# Mutational analysis of an antibody Fv designed against a DUF302 protein

The target was a DUF302 domain-containing protein from Rhodobacterales. Its site comprised an acidic helix bearing an exposed phenylalanine, together with neighbouring loops.

Target sequence: MKKLLAMLALAAGPALAEEVVTYDTDQSFDDVTFGLESAIIDAGLVIDHVSHTGDMLERTRADVGSDVVIFDHADIYSFCSAQLSREVMEADPMNVMFCPYDIFVMVRHDAPEVTTIGFRAYPEGEMQKIHDLLDGLARTAIGLD

Starting Fv: VH: QVQLQESGPGLVKPSETLSLTCTVSGFSIKDDYWHWVRQAPGKGLEWLGVINGYGSTRYNTPFTSRLTISVDTSKNQFSLKLSSVTAADTAVYYCARHTRGDEWHWGQGTLVTVSS VL: EIVLTQSPDFQSVTPKEKVTITCRASQSISSYLHWYQQKPDQSPKLLIKHASTLLSGIPSRFSGSGSGTDFTLTINSLEAEDAATYYCQQNQRSPKTFGQGTKLEIK

The two are predicted to dock like this:
């Protein structure tokens, strides 16, 4: 009985995505997208969009015939707050599935000189106030505090 | 075709404020990054600062107390003000567009002379 | 602040010869280096981005190499029109900085 129940814990389907956060640097991608647009306008927020997503996956890499590449940039950003999305949707209404928020940045094409920045993860209690406002807006877009 | 054009007074008196505008045509200044660089006669290039379409700025350290860069998205212009000028501020001033492809595209430059 | 030091400051050169200009950074800048050409009374013209990527319209006699702290601009067969001042620029981080320039003249 006890040993057979341990095998049922292996079915962790939708939770396959990794928590992230991240950072890295050695700056550029344009000075980490200008200090993540100057730490999202010195935390008065807004932005609401950006994307470019690896210039739309490198202009749709040969009509999805691929042969990879993936990035040399990426972007994303998005945002929102209207006071912590009205304090995380007045403490639940399924925290409207995490709003926008976002961040990212990137570079890759197998790491050329790095950059990155990050985000995702959250819940636990009261979405840990949007994971401490996106971890100090990705540690004040890479000046680290 | 994107074009940048600097404009403003060519002569400024010592201790006054140098004021220039860069007018951008063919591209929205809401995107990309917008720099000011200067070059004293016979000297090299000196980066002054940058602004984005949201109005965020970074300044080169020696200029933090005297320099203001601003953006007017309705006019598609960005501007420079340098206060308390001296003869050492005599230079050609360039505006430049810094693209997503990490290229820099420069205006023609405008000479500003600081003299009584 | 990242200091870029070019060498030489000045060079007088015979046409058809190979010219080499160096730029050394005070710390690694990976490949975030641009090379510019500037002729009298003109704005700087970008020749090479990211240490070695030649811009469209630039003659193939120009090439760039290096990464980290040491970079080189090469002109393989100098033409009279190449008389100008050349600058390197680092784009890794603010403040963006330039080398002091290298002036090439024709003998």
């Amino acid at each position: 009985m006890k040993k057979l129940l341990a095998m049922l814990a292996l079915a962790a389907g939708p939770a396959l995505a990794e928590e992230v956060v991240t950072y890295d640097t050695d700056q550029s991608f344009d000075d980490v997208t200008f200090g993540l647009e100057s730490a999202i306008i010195d935390a008065g927020l807004v932005i609401d969009h950006v994307s470019h997503t690896g210039d739309m996956l490198e202009r749709t890499r040969a009509d999805v015939g691929s042969d990879v590449v993936i990035f040399d940039h990426a972007d994303i950003y998005s945002f929102c707050s209207a006071q912590l999305s009205r304090e995380v949707m007045e403490a639940d209404p399924m925290n409207v599935m995490f709003c926008p928020y976002d961040i990212f940045v990137m570079v890759r094409h197998d790491a050329p000189e790095v950059t990155t920045i990050g985000f995702r993860a959250y819940p636990e209690g009261e979405m840990q106030k949007i994971h401490d406002l996106l971890d100090g807006l990705a540690r004040t877009a890479i000046g680290l505090d | 075709q994107v074009q940048l054009q600097e404009s403003g007074p060519g002569l400024v008196k010592p201790s006054e404020t140098l004021s220039l505008t860069c007018t951008v045509s063919g591209f929205s200044i809401k995107d990309d990054y917008w720099h000011w660089v200067r070059q004293a006669p016979g000297k090299g290039l000196e980066w002054l600062g940058v602004i984005n379409g949201y109005g965020s700025t970074r300044y080169n350290t020696p200029f933090t107390s005297r320099l203001t860069i601003s953006v007017d998205t309705s006019k598609n212009q960005f501007s420079l003000k340098l206060s308390s000028v001296t003869a050492a501020d005599t230079a050609v001033y360039y505006c430049a567009r810094h693209t997503r492809g990490d290229e820099w595209h420069w205006g023609q430059g405008t000479l500003v002379t600081v003299s009584s | 602040e990242i200091v870029l030091t070019q060498s030489p400051d000045f060079q007088s050169v015979t046409p058809k010869e190979k010219v080499t200009i160096t730029c050394r950074a005070s710390q690694s800048i990976s490949s975030y280096l641009h090379w510019y050409q500037q002729k009298p009374d003109q704005s700087p013209k970008l020749l090479i981005k990211h240490a070695s990527t030649l811009l469209s319209g630039i003659p193939s006699r120009f090439s760039g190499s290096g990464s980290g702290t040491d970079f080189t601009l090469t002109i393989n067969s100098l033409e009279a029109e190449d008389a100008a001042t050349y600058y390197c620029q680092q784009n890794q981080r603010s403040p963006k900085t330039f080398g002091q320039g290298t002036k090439l003249e024709i003998k």

All structures and binding outcomes were computational estimates, and none was measured. Residues were numbered sequentially along each chain, with antibody positions marked heavy or light. Each mutant was made from and compared with the reference, the best design up to that point.

## 1. Heavy Y33→F and light Q92→N

Heavy Y33 had contacted target D30 and hydrogen-bonded to E37 and the F34 backbone; light Q92 had made a backbone hydrogen bond with target S28. Predicted affinity increased greatly, and the mutant became the reference.

Heavy F33 lay against target D31 and F34, light N92 made little contact, and heavy R58 gained a salt bridge to target E37. Removing the hydroxyl may have let the helix settle differently, although neither mutation was tested alone.

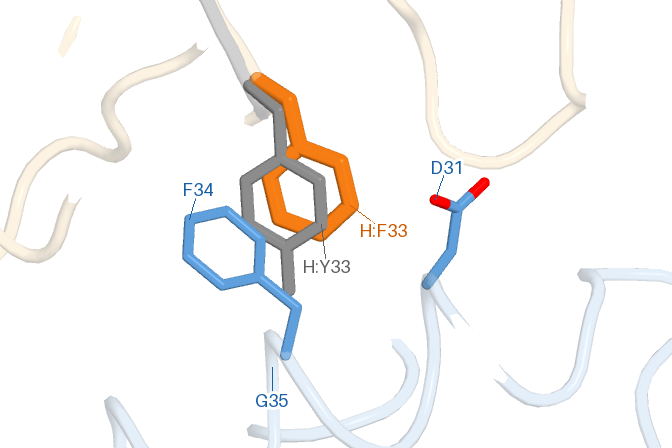
Heavy Y33→F near target D31, F34 and G35, with the old binder overlaid on the new pose (old side chain gray, new orange, target blue). Each close-up shows one of several predicted models, with close polar atoms joined by dashes; the text goes by what most predictions agree on, which may be fewer bonds.

## 2. Light S31→N and light N92→Q

Light S31 had hydrogen-bonded to target E113, while light N92 had grazed target S28 and D30. The predicted effect was neutral, and the reference stood. Light N31 touched target E113 without that bond, and light Q92 remained peripheral, suggesting that neither position was demanding.

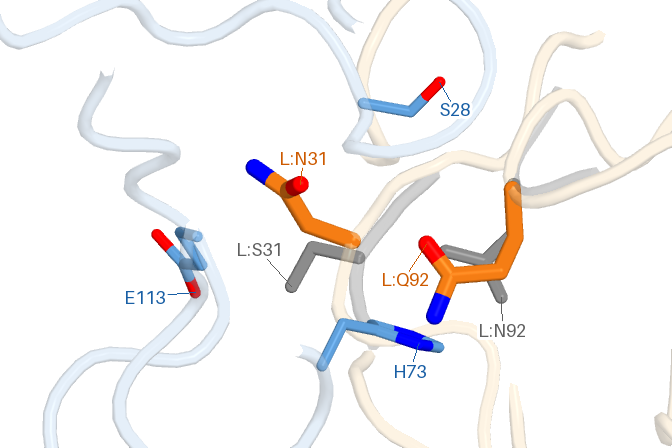
Light S31→N and N92→Q near target S28, H73 and E113.

## 3. Heavy R58→N and light H50→K

Heavy R58 had formed salt bridges with target D30 and E37 and contacted F34; light H50 had touched target D26. The pair was predicted to be very harmful and was discarded. Heavy N58 retained only target F34. Light K50 gained a salt bridge to target D26, which probably could not offset losing the arginine's charge pairing.

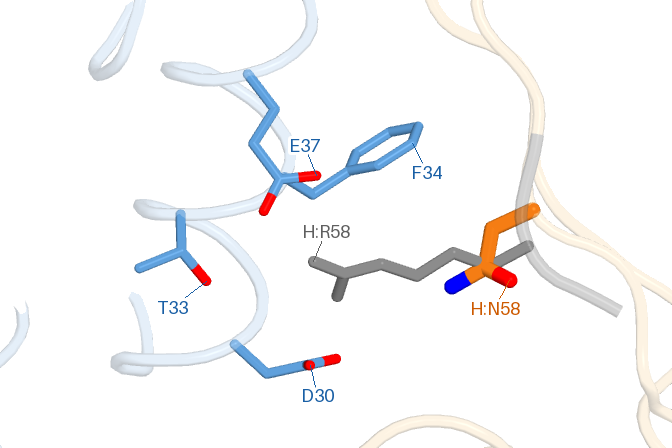
Heavy R58→N near target D30, T33, F34 and E37.

## 4. Heavy N52→S and heavy D102→Q

Heavy N52 had touched target F34 and hydrogen-bonded to S38, while heavy D102 had sat near the like-charged target D31. Predicted affinity increased, and both mutations were carried forward.

Heavy S52 preserved the asparagine's contacts, and heavy Q102 hydrogen-bonded to target D26. Exchanging repulsion for hydrogen bonding was the likelier explanation, though it was not isolated.

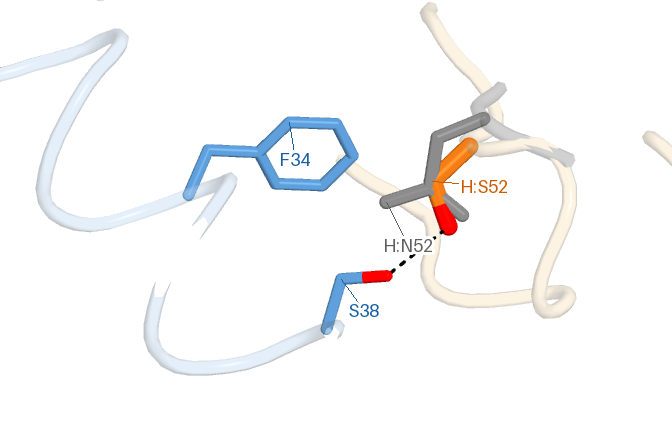
Heavy N52→S beside target F34 and S38.

## 5. Heavy F33→Y and light S31→K

Heavy F33 had rested on target D31, F34 and G35, and light S31 had hydrogen-bonded to target E113. The predicted effect was strongly negative, and the reference was retained. The complex could not be modelled reliably, so no contacts were available to explain the loss.

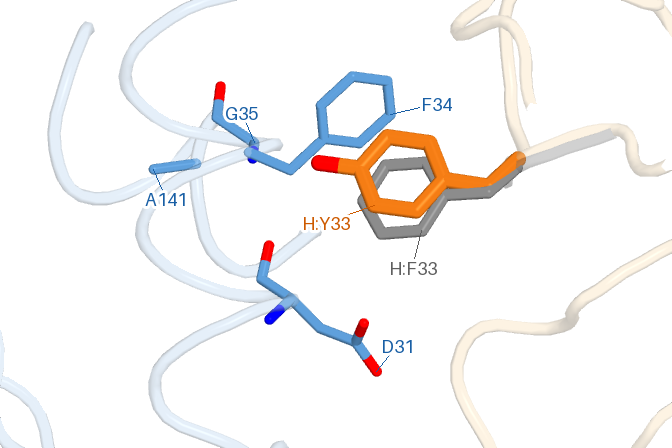
Heavy F33→Y overlaid on the earlier pose, near target D31, F34, G35 and A141.

## 6. Heavy V50→M and light R93→S

Heavy V50 had contacted target F34, whereas light R93 had only skirted target D30 and H73. The mutations were predicted to be harmless but were not adopted. Methionine maintained the hydrophobic contact and serine stayed marginal, consistent with little change.

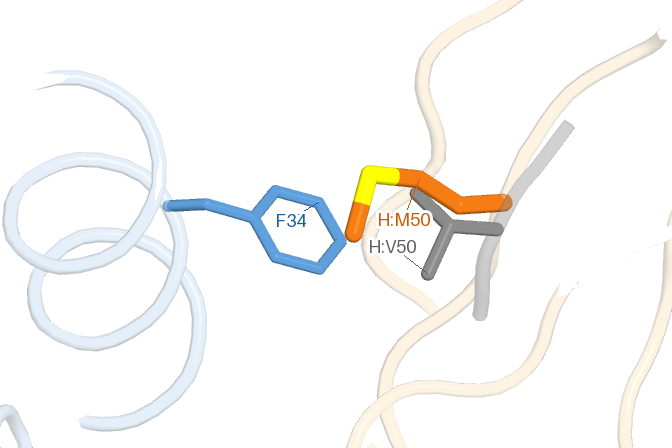
Heavy V50→M beside target F34.

## 7. Heavy Y54→F and light K96→Q

Heavy Y54 had touched target D42, and light K96 had formed salt bridges with target D30 and D31. Predicted affinity decreased sharply, and the mutant was dropped.

The Fv took a different pose, with heavy F54 against target D30, D31 and F34 and light Q96 lacking a stable partner. Losing the lysine plausibly removed an electrostatic anchor, though either mutation could have contributed.

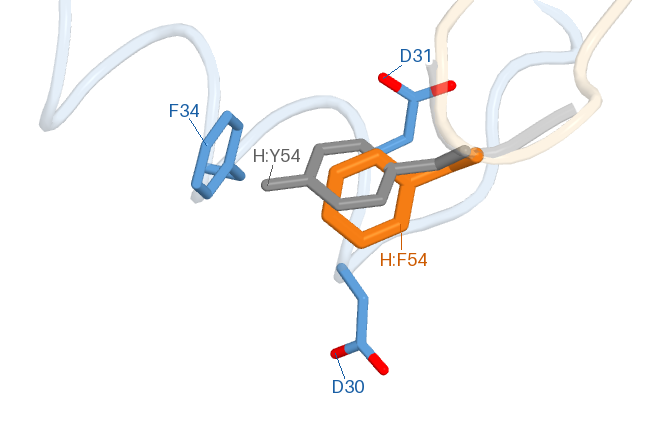
Heavy Y54→F near target D30, D31 and F34, with the old binder overlaid on the new pose.

## 8. Heavy Y54→P

The tyrosine at heavy 54 had leaned on target D42. Its replacement was predicted to be helpful, giving a new reference.

Proline kept that contact. Elsewhere, heavy R100 gained contacts with target Q27 and I142, and heavy Q102 with target Q27, while heavy F33 left target D31. Because proline restricts the backbone, it may have favored a loop shape that seated the Fv better.

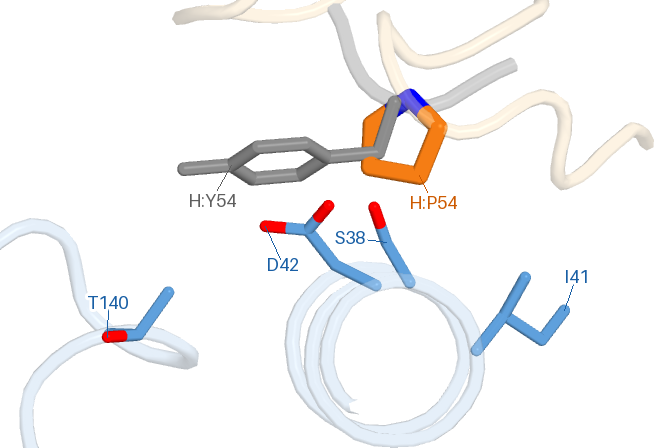
Heavy Y54→P near target S38, I41, D42 and T140.

## 9. Heavy F33→W and light N92→D

Heavy F33 had covered target F34 and G35; light N92 had lain at the edge of target S28 and D30. Predicted affinity was essentially unchanged, as was the reference. Heavy W33 additionally reached target D31, and light D92 remained peripheral. The helix apparently accommodated a larger aromatic ring.

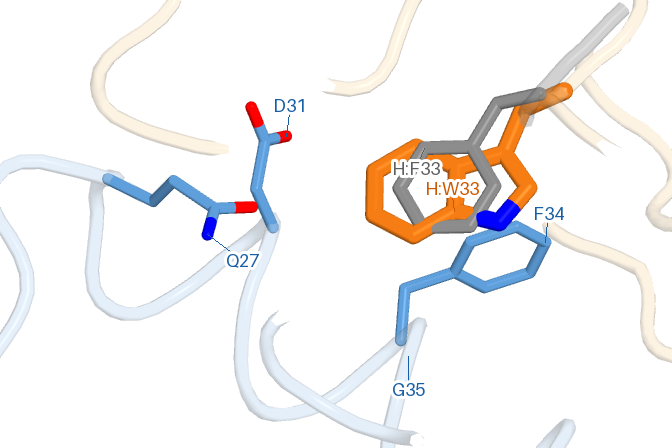
Heavy F33→W near target Q27, D31, F34 and G35.

## 10. Heavy R100→V and light Y32→Q

Heavy R100 had hydrogen-bonded to target Q27 and the A141 backbone and touched I142 and G143. Light Y32 had lain along target D26 to S28, bonding to the backbone. A large decrease in predicted affinity followed, and neither mutation was kept.

Heavy V100 touched only target Q27, and light Q32 bonded instead to the target P112 backbone. Heavy R58 and H98 also lost hydrogen bonds, suggesting that the disruption spread across the interface.

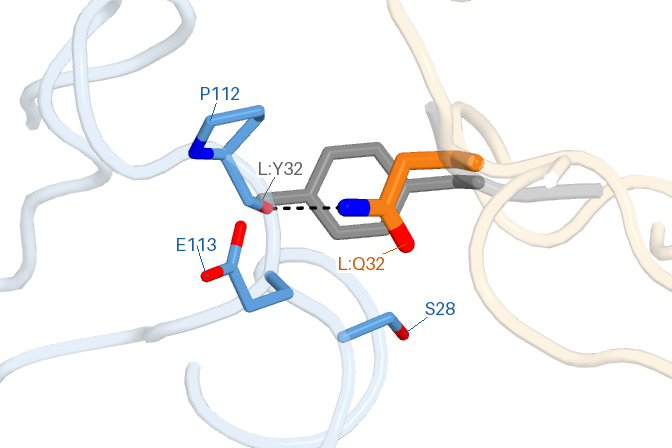
Light Y32→Q near target S28, P112 and E113, with the old binder overlaid on the new pose.

## 11. Heavy F33→Y and heavy S52→N

Both original residues had contacted target F34, with heavy F33 also meeting target G35 and heavy S52 bonding to target S38. The predicted effect was strongly negative, leaving the reference in place.

Heavy N52 kept the serine's contacts. Heavy Y33 hydrogen-bonded to target Q27 and the D31 backbone, while heavy Q102 lost its bonds to target D26. Together with mutants 1 and 5, this suggested that the hydroxyl was unfavorable, although it was never varied alone.

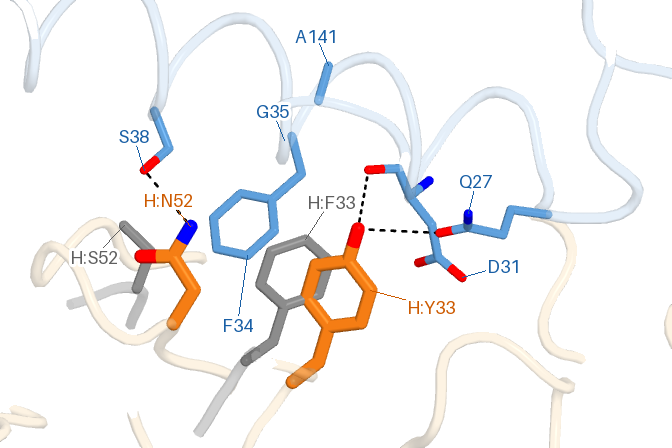
Heavy F33→Y and S52→N near target Q27, D31, F34 and S38.

## 12. Heavy T57→M and light S30→F

Heavy T57 had brushed target F34, and light S30 had hydrogen-bonded to the target P112 backbone. Predicted affinity held level, and the mutant was set aside. Heavy M57 stayed marginal, while light F30 contacted target D72, P112 and E113. Added packing may merely have balanced the lost hydrogen bond.

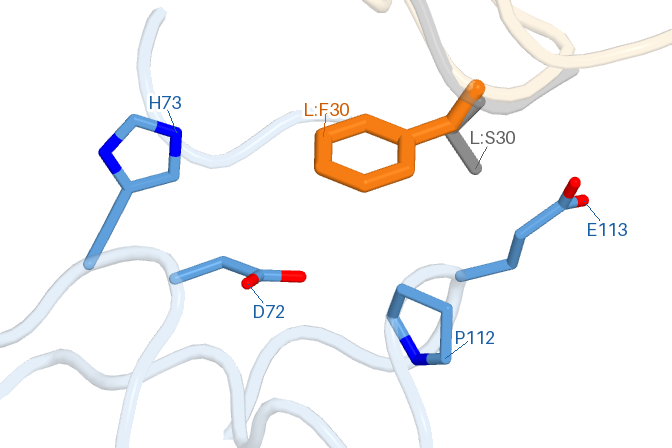
Light S30→F near target D72, H73, P112 and E113.

## 13. Heavy S56→R and light Y32→Q

Heavy S56 had touched target F34 and S38, and light Y32 had lined target D26 to S28. The combination was predicted to be harmless, and the reference remained.

Heavy R56 formed a salt bridge with target E37, and light Q32 kept a bond to the target D26 backbone. Tolerance of this glutamine pointed toward heavy R100→V as the problem in mutant 10, unless the new salt bridge masked a cost here.

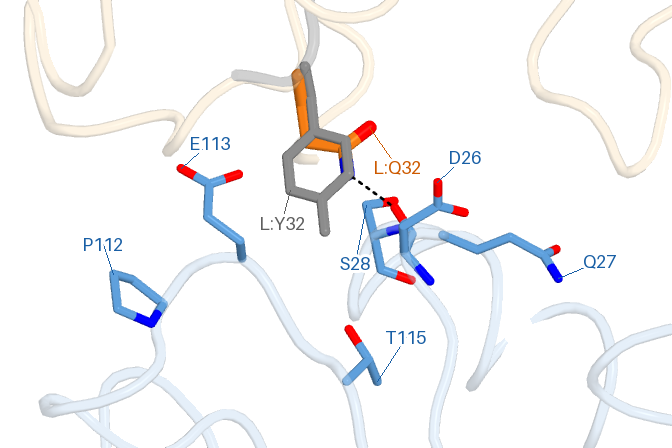
Light Y32→Q near target D26, Q27, S28 and E113.

## 14. Heavy V50→K and heavy R100→S

Heavy V50 had adjoined target F34, while heavy R100 had spanned target Q27 and A141 to G143. Predicted affinity decreased, and the pair was rejected. Heavy K50 added a salt bridge to target D30, but heavy S100 scarcely reached the target. The loss could have reflected the missing arginine, the cost of burying lysine, or both.

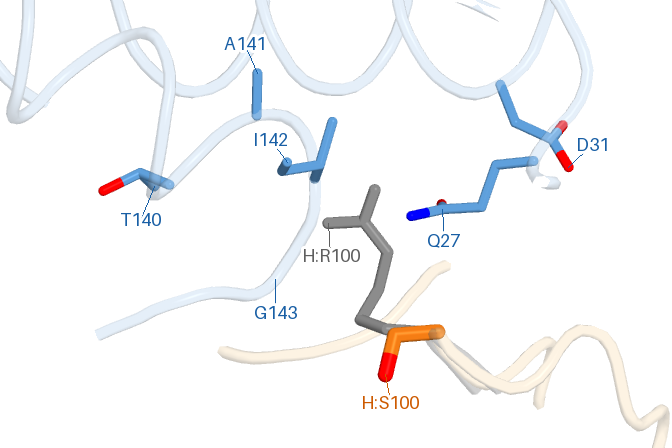
Heavy R100→S near target Q27, A141, I142 and G143.

## 15. Heavy S56→T

Heavy S56 had sat against target F34 and S38. The predicted effect was negligible, and serine was retained. Threonine made the same contacts, suggesting room for its methyl group. Heavy R100 lost its contacts with target Q27 and I142, so these were perhaps dispensable.

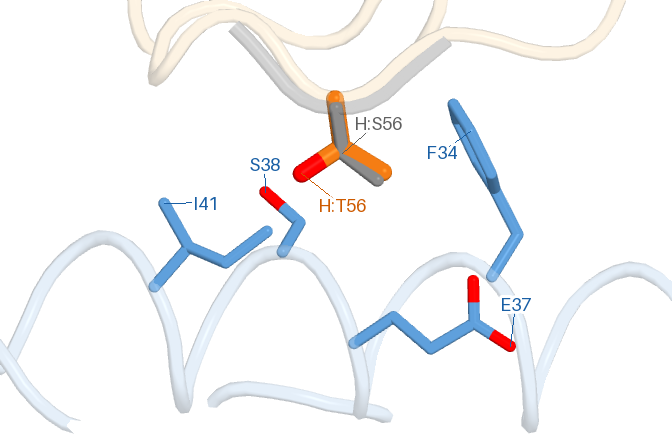
Heavy S56→T near target F34, E37, S38 and I41.

## 16. Light S94→D and light K96→E

Light S94 had hydrogen-bonded to target D30, and light K96 had paired with target D30 and D31. These mutations were predicted to be severely harmful and were not kept. No reliable pose emerged, but repulsion between the new carboxylates and the target aspartates was a plausible cause.

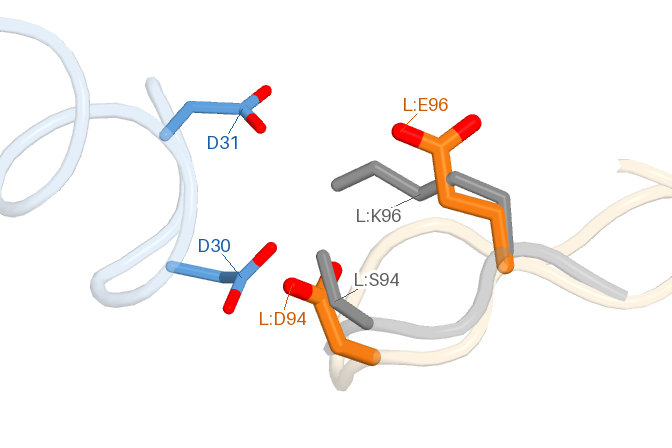
Light S94→D and K96→E overlaid on the earlier pose, beside target D30 and D31.

## 17. Heavy F33→T and heavy R100→I

Heavy F33 had covered target F34 and G35, and heavy R100 had engaged target Q27 and A141 to G143. The predicted effect was negative, so the reference stood. Heavy T33 retained only target F34, and heavy I100 only target G143. Reduced packing and lost polar contacts may both have contributed.

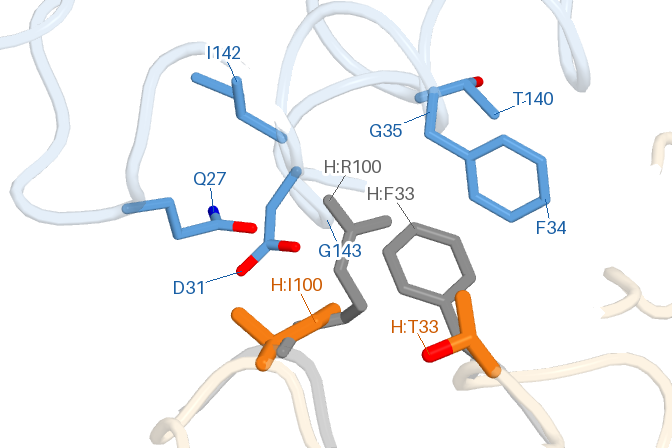
Heavy F33→T and R100→I near target Q27, F34, G35 and G143.

## Final design and features favored by the predictions

Mutant 8 was the best overall, carrying heavy Y33→F, N52→S, Y54→P and D102→Q, and light Q92→N. Its interface was modelled confidently, and its predicted affinity was far above that of the starting Fv.

Final Fv: VH: QVQLQESGPGLVKPSETLSLTCTVSGFSIKDDFWHWVRQAPGKGLEWLGVISGPGSTRYNTPFTSRLTISVDTSKNQFSLKLSSVTAADTAVYYCARHTRGQEWHWGQGTLVTVSS VL: EIVLTQSPDFQSVTPKEKVTITCRASQSISSYLHWYQQKPDQSPKLLIKHASTLLSGIPSRFSGSGSGTDFTLTINSLEAEDAATYYCQQNNRSPKTFGQGTKLEIK

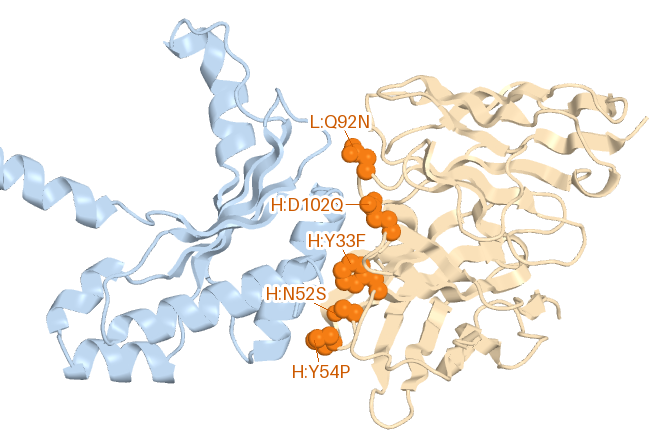
The final complex, with the target pale blue, the binder pale orange and side chains changed from the start as orange spheres.

The predictions favored positive charge facing the acidic helix, with heavy R58 paired with target D30 and E37, and light K96 with target D30 and D31. They also favored arginine at heavy 100, long enough to reach the target A141 backbone. Every mutant lacking one of these residues fared worse, although each carried a second mutation. Additional salt bridges elsewhere brought no evident net gain.

Around target F34, the preferred arrangement was an aromatic ring without a hydroxyl at heavy 33, supported by valine or methionine at heavy 50 and a small polar residue at heavy 52. Proline at heavy 54 was the only predicted improvement traced to a single mutation. Along target D26 to S28, neutral hydrogen-bonding residues such as heavy Q102 and light Y32 suited the site, while the peripheral heavy 57 and light 30, 92 and 93 tolerated change. The predictions argued against tyrosine at heavy 33, removal of the anchoring basic residues, and acidic side chains directed at target D30 and D31.